Researcher: How does a binder cover a helical surface where oily methionine, leucine and tyrosine side chains lie among charged glutamates? That is the problem at this site on the cobalamin synthesis CobW domain protein from Marinomonas mediterranea.

The target is: MKSEVLKIDAYIPSKPAAFSLSHHAGNIRSYCLVFDELLPEESFAYWLELMSTMRAENILRIKGIIEFKEKPDTPVIIHGVQQVVHPFVPMPEWPSEDTRSRLVVIGENLNGSEITVTFERYVGVRASLL

The starting minibinder is: MILDFFKLLDKFFDKLLPLFKSVFPKKLDKKTFEKIKKGVKKRSPKGFLELIREIRKNPHARKAFEEIKKSLK

Co-folded model of the target and the binder:
Amino acid sequence: MKSEVLKIDAYIPSKPAAFSLSHHAGNIRSYCLVFDELLPEESFAYWLELMSTMRAENILRIKGIIEFKEKPDTPVIIHGVQQVVHPFVPMPEWPSEDTRSRLVVIGENLNGSEITVTFERYVGVRASLL
Amino acid sequence: MILDFFKLLDKFFDKLLPLFKSVFPKKLDKKTFEKIKKGVKKRSPKGFLELIREIRKNPHARKAFEEIKKSLK
Repeated sequence: MKSEVLKIDAYIPSKPAAFSLSHHAGNIRSYCLVFDELLPEESFAYWLELMSTMRAENILRIKGIIEFKEKPDTPVIIHGVQQVVHPFVPMPEWPSEDTRSRLVVIGENLNGSEITVTFERYVGVRASLL
Repeated sequence: MILDFFKLLDKFFDKLLPLFKSVFPKKLDKKTFEKIKKGVKKRSPKGFLELIREIRKNPHARKAFEEIKKSLK
């Protein structure tokens, strides 16, 4: 049903819907990473675990829609800090016309360049912040 | 600063290997223990993720792991 898929897309926006969060939420910031290529699954899991561990007190939520090199055409919903998404629902289509993998990291006193630099180093894929 | 992240990561792995050696030699078969130990020493993604899975299965390891995480802050 497209309405449920649209709710997932609205929860993980293509544009920063957190205009007020990025500018007005005090210590809390939302970093939306967008990727122009498929992600290697093992390296992504490694980076996710490292960030969740090293910044455990700072990360409030991680959410994403990710397509892995190992599983093309099967977007994965990422929800939580240390979760690979389950139940994992194979989608017949992306929730919007934008089929780029996206990851939102919400946290307190997070450094955006730390997120993007470590991601590129460990996952090997350039991340663009919105 | 990004350099602070990598320094913290060094401290984390310095503490993680002794935890693994102290908790798991009797809980894992020798082949699995050496494989994970080698992977953690090299900081390989596979070895690290295997260790994390083993830590989550073991209540004493989970406690020690949480203490390591607290010490990084």

Modeller: All structures and outcomes here are computed from models of the interface, not measured. Each trial alters the binder and is compared with the incumbent, the best design so far.

Researcher: What about Met1Ala, Arg56Asn and Lys73Asn? Met1 grazes target Asn111 and Glu114, Arg56 forms a salt bridge with target Glu49, and Lys73 rests against target Glu57.

Modeller: They are predicted to be very harmful, and no reliable pose emerges. Losing the salt bridge may matter, since asparagine is short and uncharged.

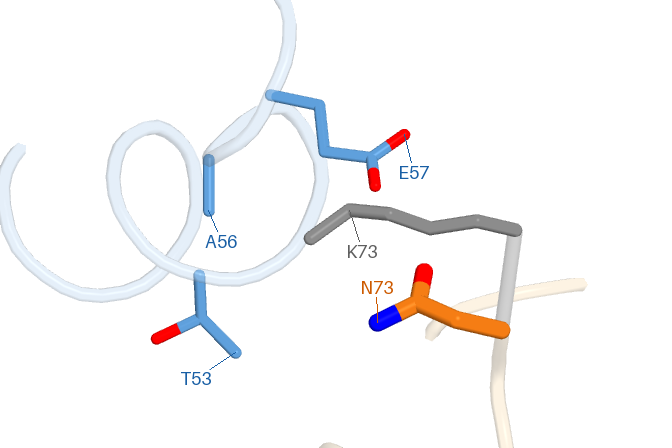
Lys73Asn, overlaid on the earlier pose, with the old side chain gray, the new orange, and target Thr53, Ala56 and Glu57 blue. In every panel, a dashed line is a polar contact in that particular model; only those that persist from model to model count as bonds in the text.

Researcher: And Phe12His with Pro45Glu? Phe12, in helix 1, touches target Thr53 and Met54; Pro45, in helix 3, touches target Glu42 and Tyr46.

Modeller: This variant is far less likely to bind, by the model, and its placement is uncertain. Histidine may weaken nonpolar packing, while glutamate may repel target Glu42.

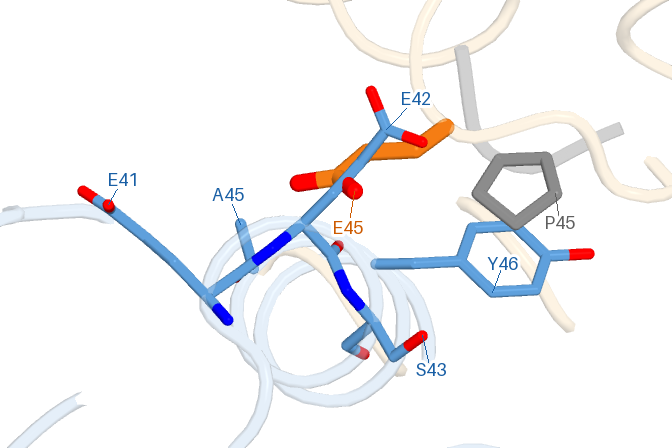
Pro45Glu, overlaid on the earlier pose, near target Glu42 and Tyr46.

Researcher: What of Phe6Lys and Ile52His? Phe6 lies against target Arg121 and Tyr122, and Ile52 against target Glu49.

Modeller: They are predicted to impair binding severely, leaving no credible complex. Both make nonpolar contacts polar, and lysine could also repel target Arg121.

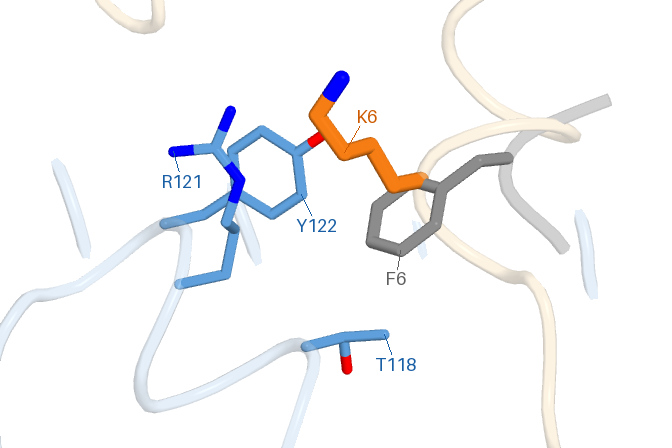
Phe6Lys with target Thr118, Arg121 and Tyr122.

Researcher: Consider Pro45Tyr, Phe48Lys and Lys73Ala. Besides the proline and lysine contacts already described, Phe48 spans target Tyr46, Glu49 and Leu50.

Modeller: The set is predicted to be strongly deleterious, with no dependable pose. Burying a charge in place of Phe48 is a plausible cause, though it is not isolated.

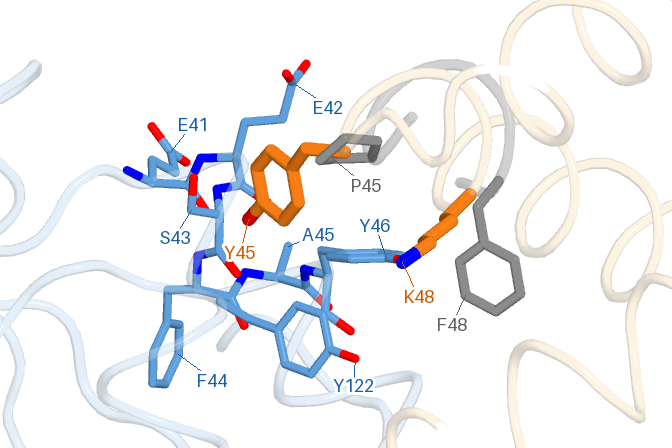
Pro45Tyr and Phe48Lys, overlaid on the earlier pose, near target Glu42 and Tyr46.

Researcher: How about Lys46Ser and Lys69Arg? Lys46 brushes target Glu42, and Lys69, in helix 4, meets target Thr53.

Modeller: The pair is predicted to be beneficial and joins the incumbent. Ser46 still brushes target Glu42, while Arg69 contacts target Thr53 and Ala56 and forms a salt bridge with Glu57. Binder Phe65 gains target Thr53, and binder Lys73 leaves target Glu57. Arginine's broad charged group may explain the gain, though serine could contribute.

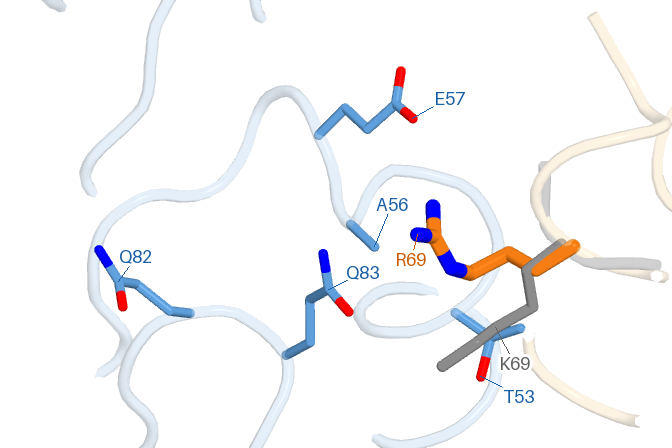
Lys69Arg with target Thr53, Ala56 and Glu57.

Researcher: And Arg43Lys with Ser46Lys? Loop residue Arg43 makes a backbone hydrogen bond to target Tyr46, and Ser46 skims target Glu42.

Modeller: They are predicted to be very harmful. Lys46 settles against target Glu42 and binder Phe5 gains target Arg55, but the hydrogen bond disappears. Binder Phe13 and Pro45 also lose target Leu50 and Glu42, respectively, suggesting that the binder shifts.

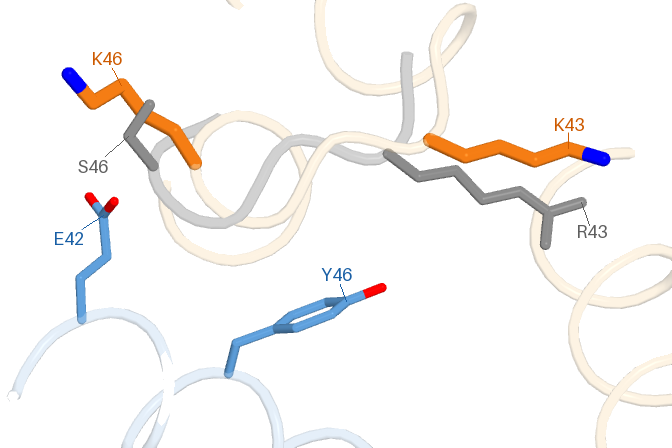
Ser46Lys and Arg43Lys with target Glu42 and Tyr46.

Researcher: What about Arg43Gln, Pro45Ala and Lys73Asn? Arg43 and Pro45 both engage target Tyr46, while Lys73 now lacks a steady partner.

Modeller: By the model, this variant is much less likely to bind. It has no trustworthy pose, perhaps because the loop leading into helix 3 is disturbed.

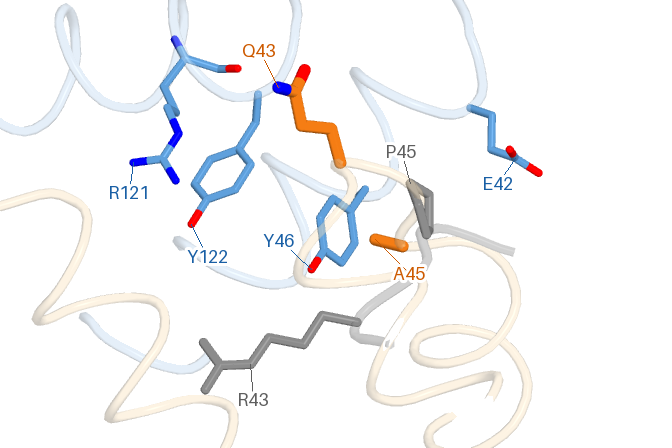
Pro45Ala and Arg43Gln, overlaid on the earlier pose, near target Glu42 and Tyr46.

Researcher: Take Phe6Leu, Ile52Met and Phe65Leu. Phe6 touches target Arg121 and Tyr122, Ile52 target Glu49, and Phe65 target Thr53.

Modeller: Together they are predicted to be neutral, so the incumbent stays. Leu6 keeps only target Arg121, Met52 keeps target Glu49, Leu65 has no lasting contact, and binder Ile2 loses target Glu114. Staying nonpolar may preserve enough packing.

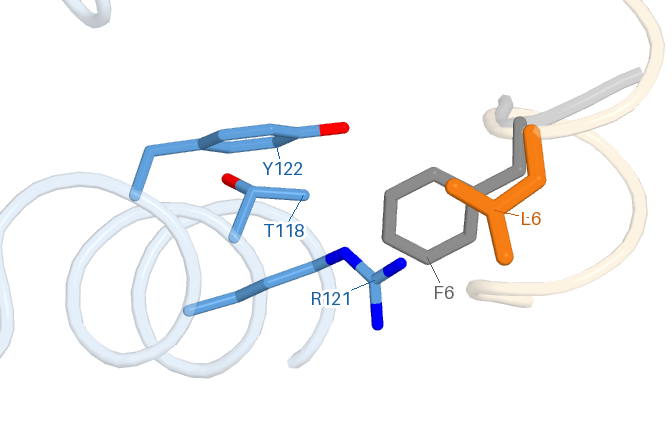
Phe6Leu with target Thr118, Arg121 and Tyr122.

Researcher: And Leu8Ile, Ser44Ile and Ile52Phe? Leu8 grazes target Met54 and Arg55, loop residue Ser44 has no regular partner, and Ile52 meets target Glu49.

Modeller: They are predicted to impair binding greatly, and no convincing pose remains. A rigid ring may crowd position 52, or isoleucine may strain the loop.

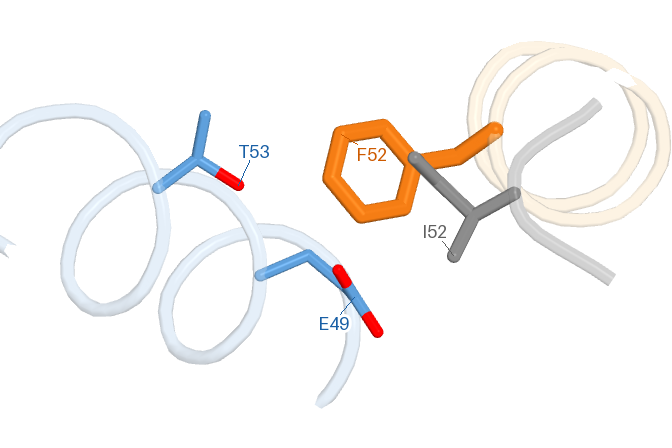
Ile52Phe with target Glu49 and Thr53.

Researcher: What of Leu9Phe, Pro45Tyr and Leu49Phe? Leu9 touches target Leu50 and Met54, Pro45 target Glu42 and Tyr46, and Leu49 target Ala45 and Tyr46.

Modeller: This trial is predicted to be highly deleterious, without a reliable complex. The added rings may be too bulky for surfaces already in contact.

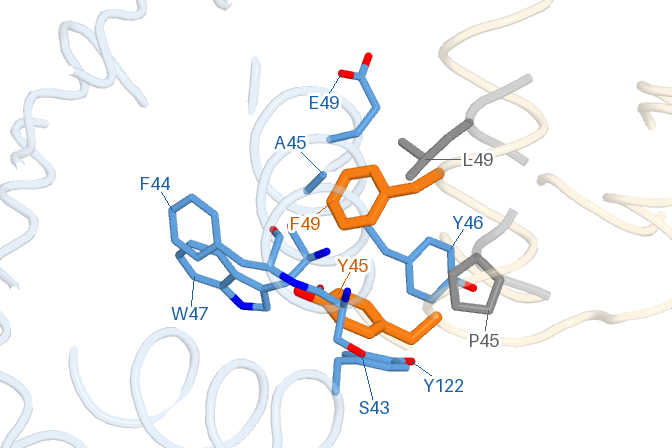
Leu49Phe and Pro45Tyr, overlaid on the earlier pose, near target Ala45 and Tyr46.

Researcher: How do Ile52Val and Glu66Val fare? Ile52 rests on target Glu49, and Glu66 only just reaches target Gln83.

Modeller: They are predicted to be very harmful. The valines keep the same partners, so the contacts do not explain it. Valine's low helix propensity might contribute.

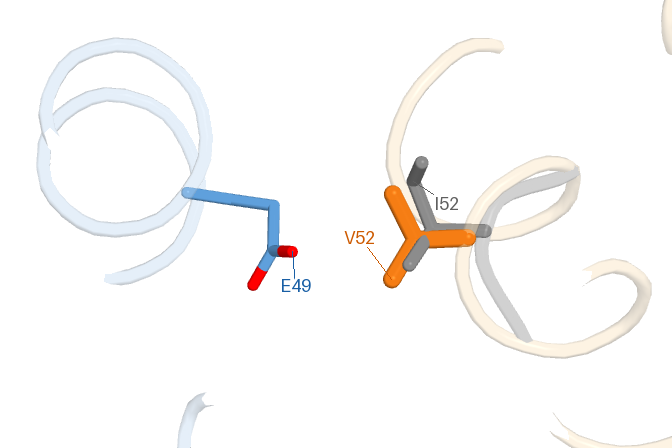
Ile52Val with target Glu49.

Researcher: And Leu49Ile with Ile52Asn? Between them, the old residues cover target Ala45, Tyr46 and Glu49.

Modeller: The model finds this variant far less likely to bind and cannot place it confidently. Altered branching and a polar amide may spoil the packing face of helix 3.

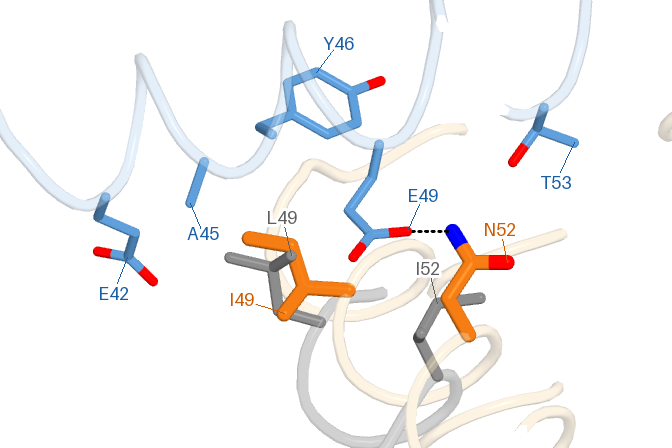
Leu49Ile and Ile52Asn with target Ala45, Tyr46 and Glu49.

Researcher: What about Phe12Ile and Phe48Tyr? Phe12 covers target Thr53 and Met54, and Phe48 target Tyr46, Glu49 and Leu50.

Modeller: They are predicted to impair binding sharply, with no settled pose. Isoleucine may fall short, or tyrosine's hydroxyl may be costly to bury.

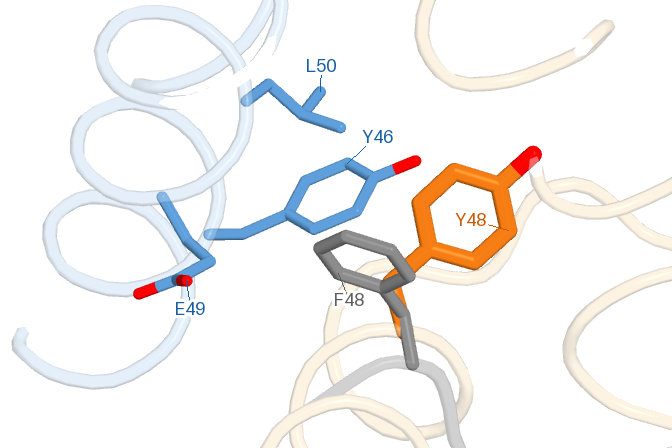
Phe48Tyr, overlaid on the earlier pose, near target Tyr46, Glu49 and Leu50.

Researcher: Consider Ile2Val, Ile52Met and Lys73Asn. Ile2 contacts target Glu114 and Val117, Ile52 target Glu49, and Lys73 nothing consistently.

Modeller: They are predicted to improve binding, and all enter the incumbent. Val2 and Met52 keep the same partners, while Asn73 lightly brushes target Met54, Arg55 and Glu57. These contacts hardly explain the gain, and no single substitution can be credited.

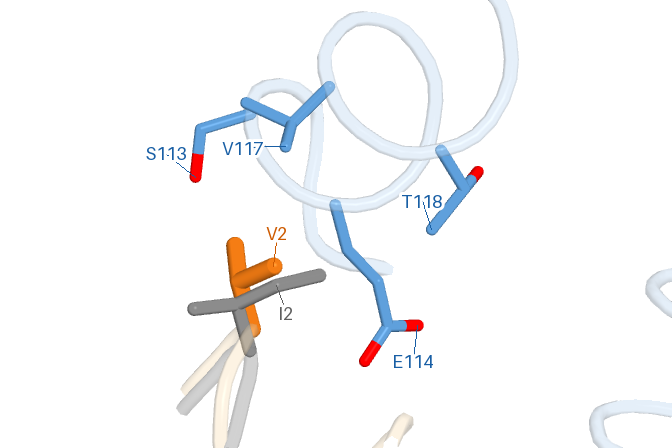
Ile2Val with target Glu114 and Val117.

Researcher: And Leu9Ile with Pro45Ala? Leu9 sits against target Leu50 and Met54, and Pro45 against target Glu42 and Tyr46.

Modeller: They are predicted to be harmless, but are not carried forward. Both keep their partners, and binder Phe5 gains target Arg55. Nonpolar replacements of similar size seem to fit here.

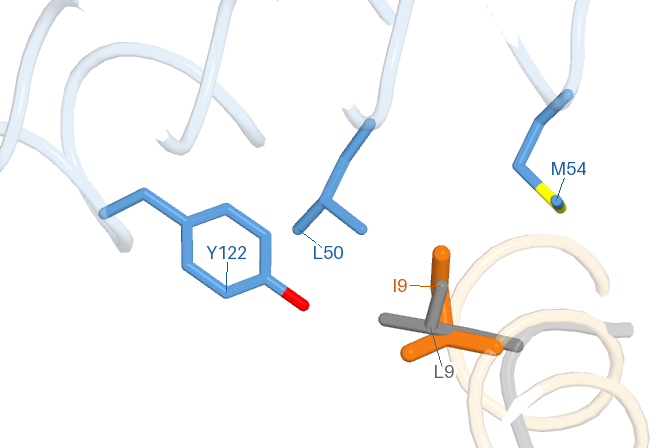
Leu9Ile with target Leu50, Met54 and Tyr122.

Researcher: What of Phe5Glu and Arg43Tyr? Phe5 nestles among target Met51, Met54, Glu114 and Thr118, and Arg43 has its backbone hydrogen bond to target Tyr46.

Modeller: The pair is predicted to be severely deleterious, leaving no believable pose. A carboxylate probably suits neither the target's methionines nor its Glu114, though the loop substitution may also matter.

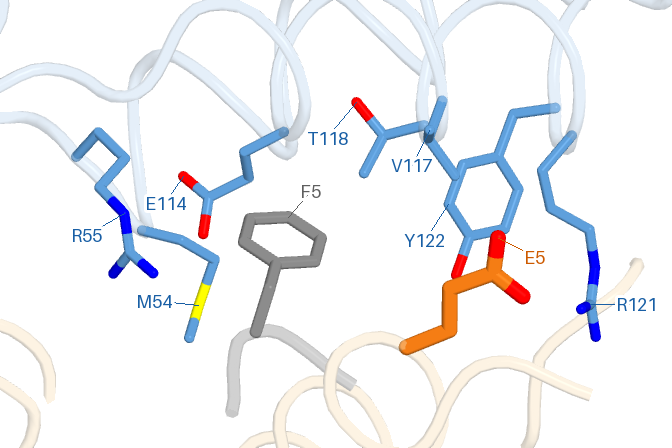
Phe5Glu, overlaid on the earlier pose, near target Met54, Glu114 and Thr118.

Researcher: Which design is best overall?

Modeller: The one carrying Ile2Val, Lys46Ser, Ile52Met, Lys69Arg and Lys73Asn. By the model, it is more likely to bind than the start, with a confidently predicted interface.

Its sequence is: MVLDFFKLLDKFFDKLLPLFKSVFPKKLDKKTFEKIKKGVKKRSPSGFLELMREIRKNPHARKAFEEIRKSLN

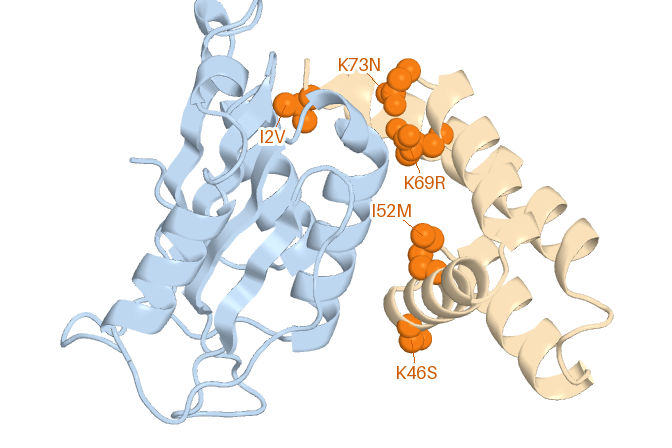
The final complex, with the target pale blue, the binder pale orange and side chains differing from the start as orange spheres.

Researcher: What does this target want from a binder?

Modeller: The predictions favor a nonpolar face with charged partners for the target's glutamates. In helix 1, binder Phe5, Leu9, Phe12 and Phe13 cover the patch around target Leu50 and Met54, while binder Val2 and Phe6 reach target Val117 and Tyr122. In helix 3, binder Pro45, Phe48 and Leu49 surround target Tyr46, supported by the backbone hydrogen bond from binder Arg43. Binder Arg56 and Arg69 pair with target Glu49 and Glu57, respectively.

Leucine at binder position 6, isoleucine at 9, alanine at 45 and methionine at 52 appear tolerated. The predictions favor keeping Arg43, Arg56, Phe12 and Phe48, and avoiding polar groups in the nonpolar face or added rings at 9, 45, 49 and 52. Because substitutions always come in combination, each of these preferences is an inference.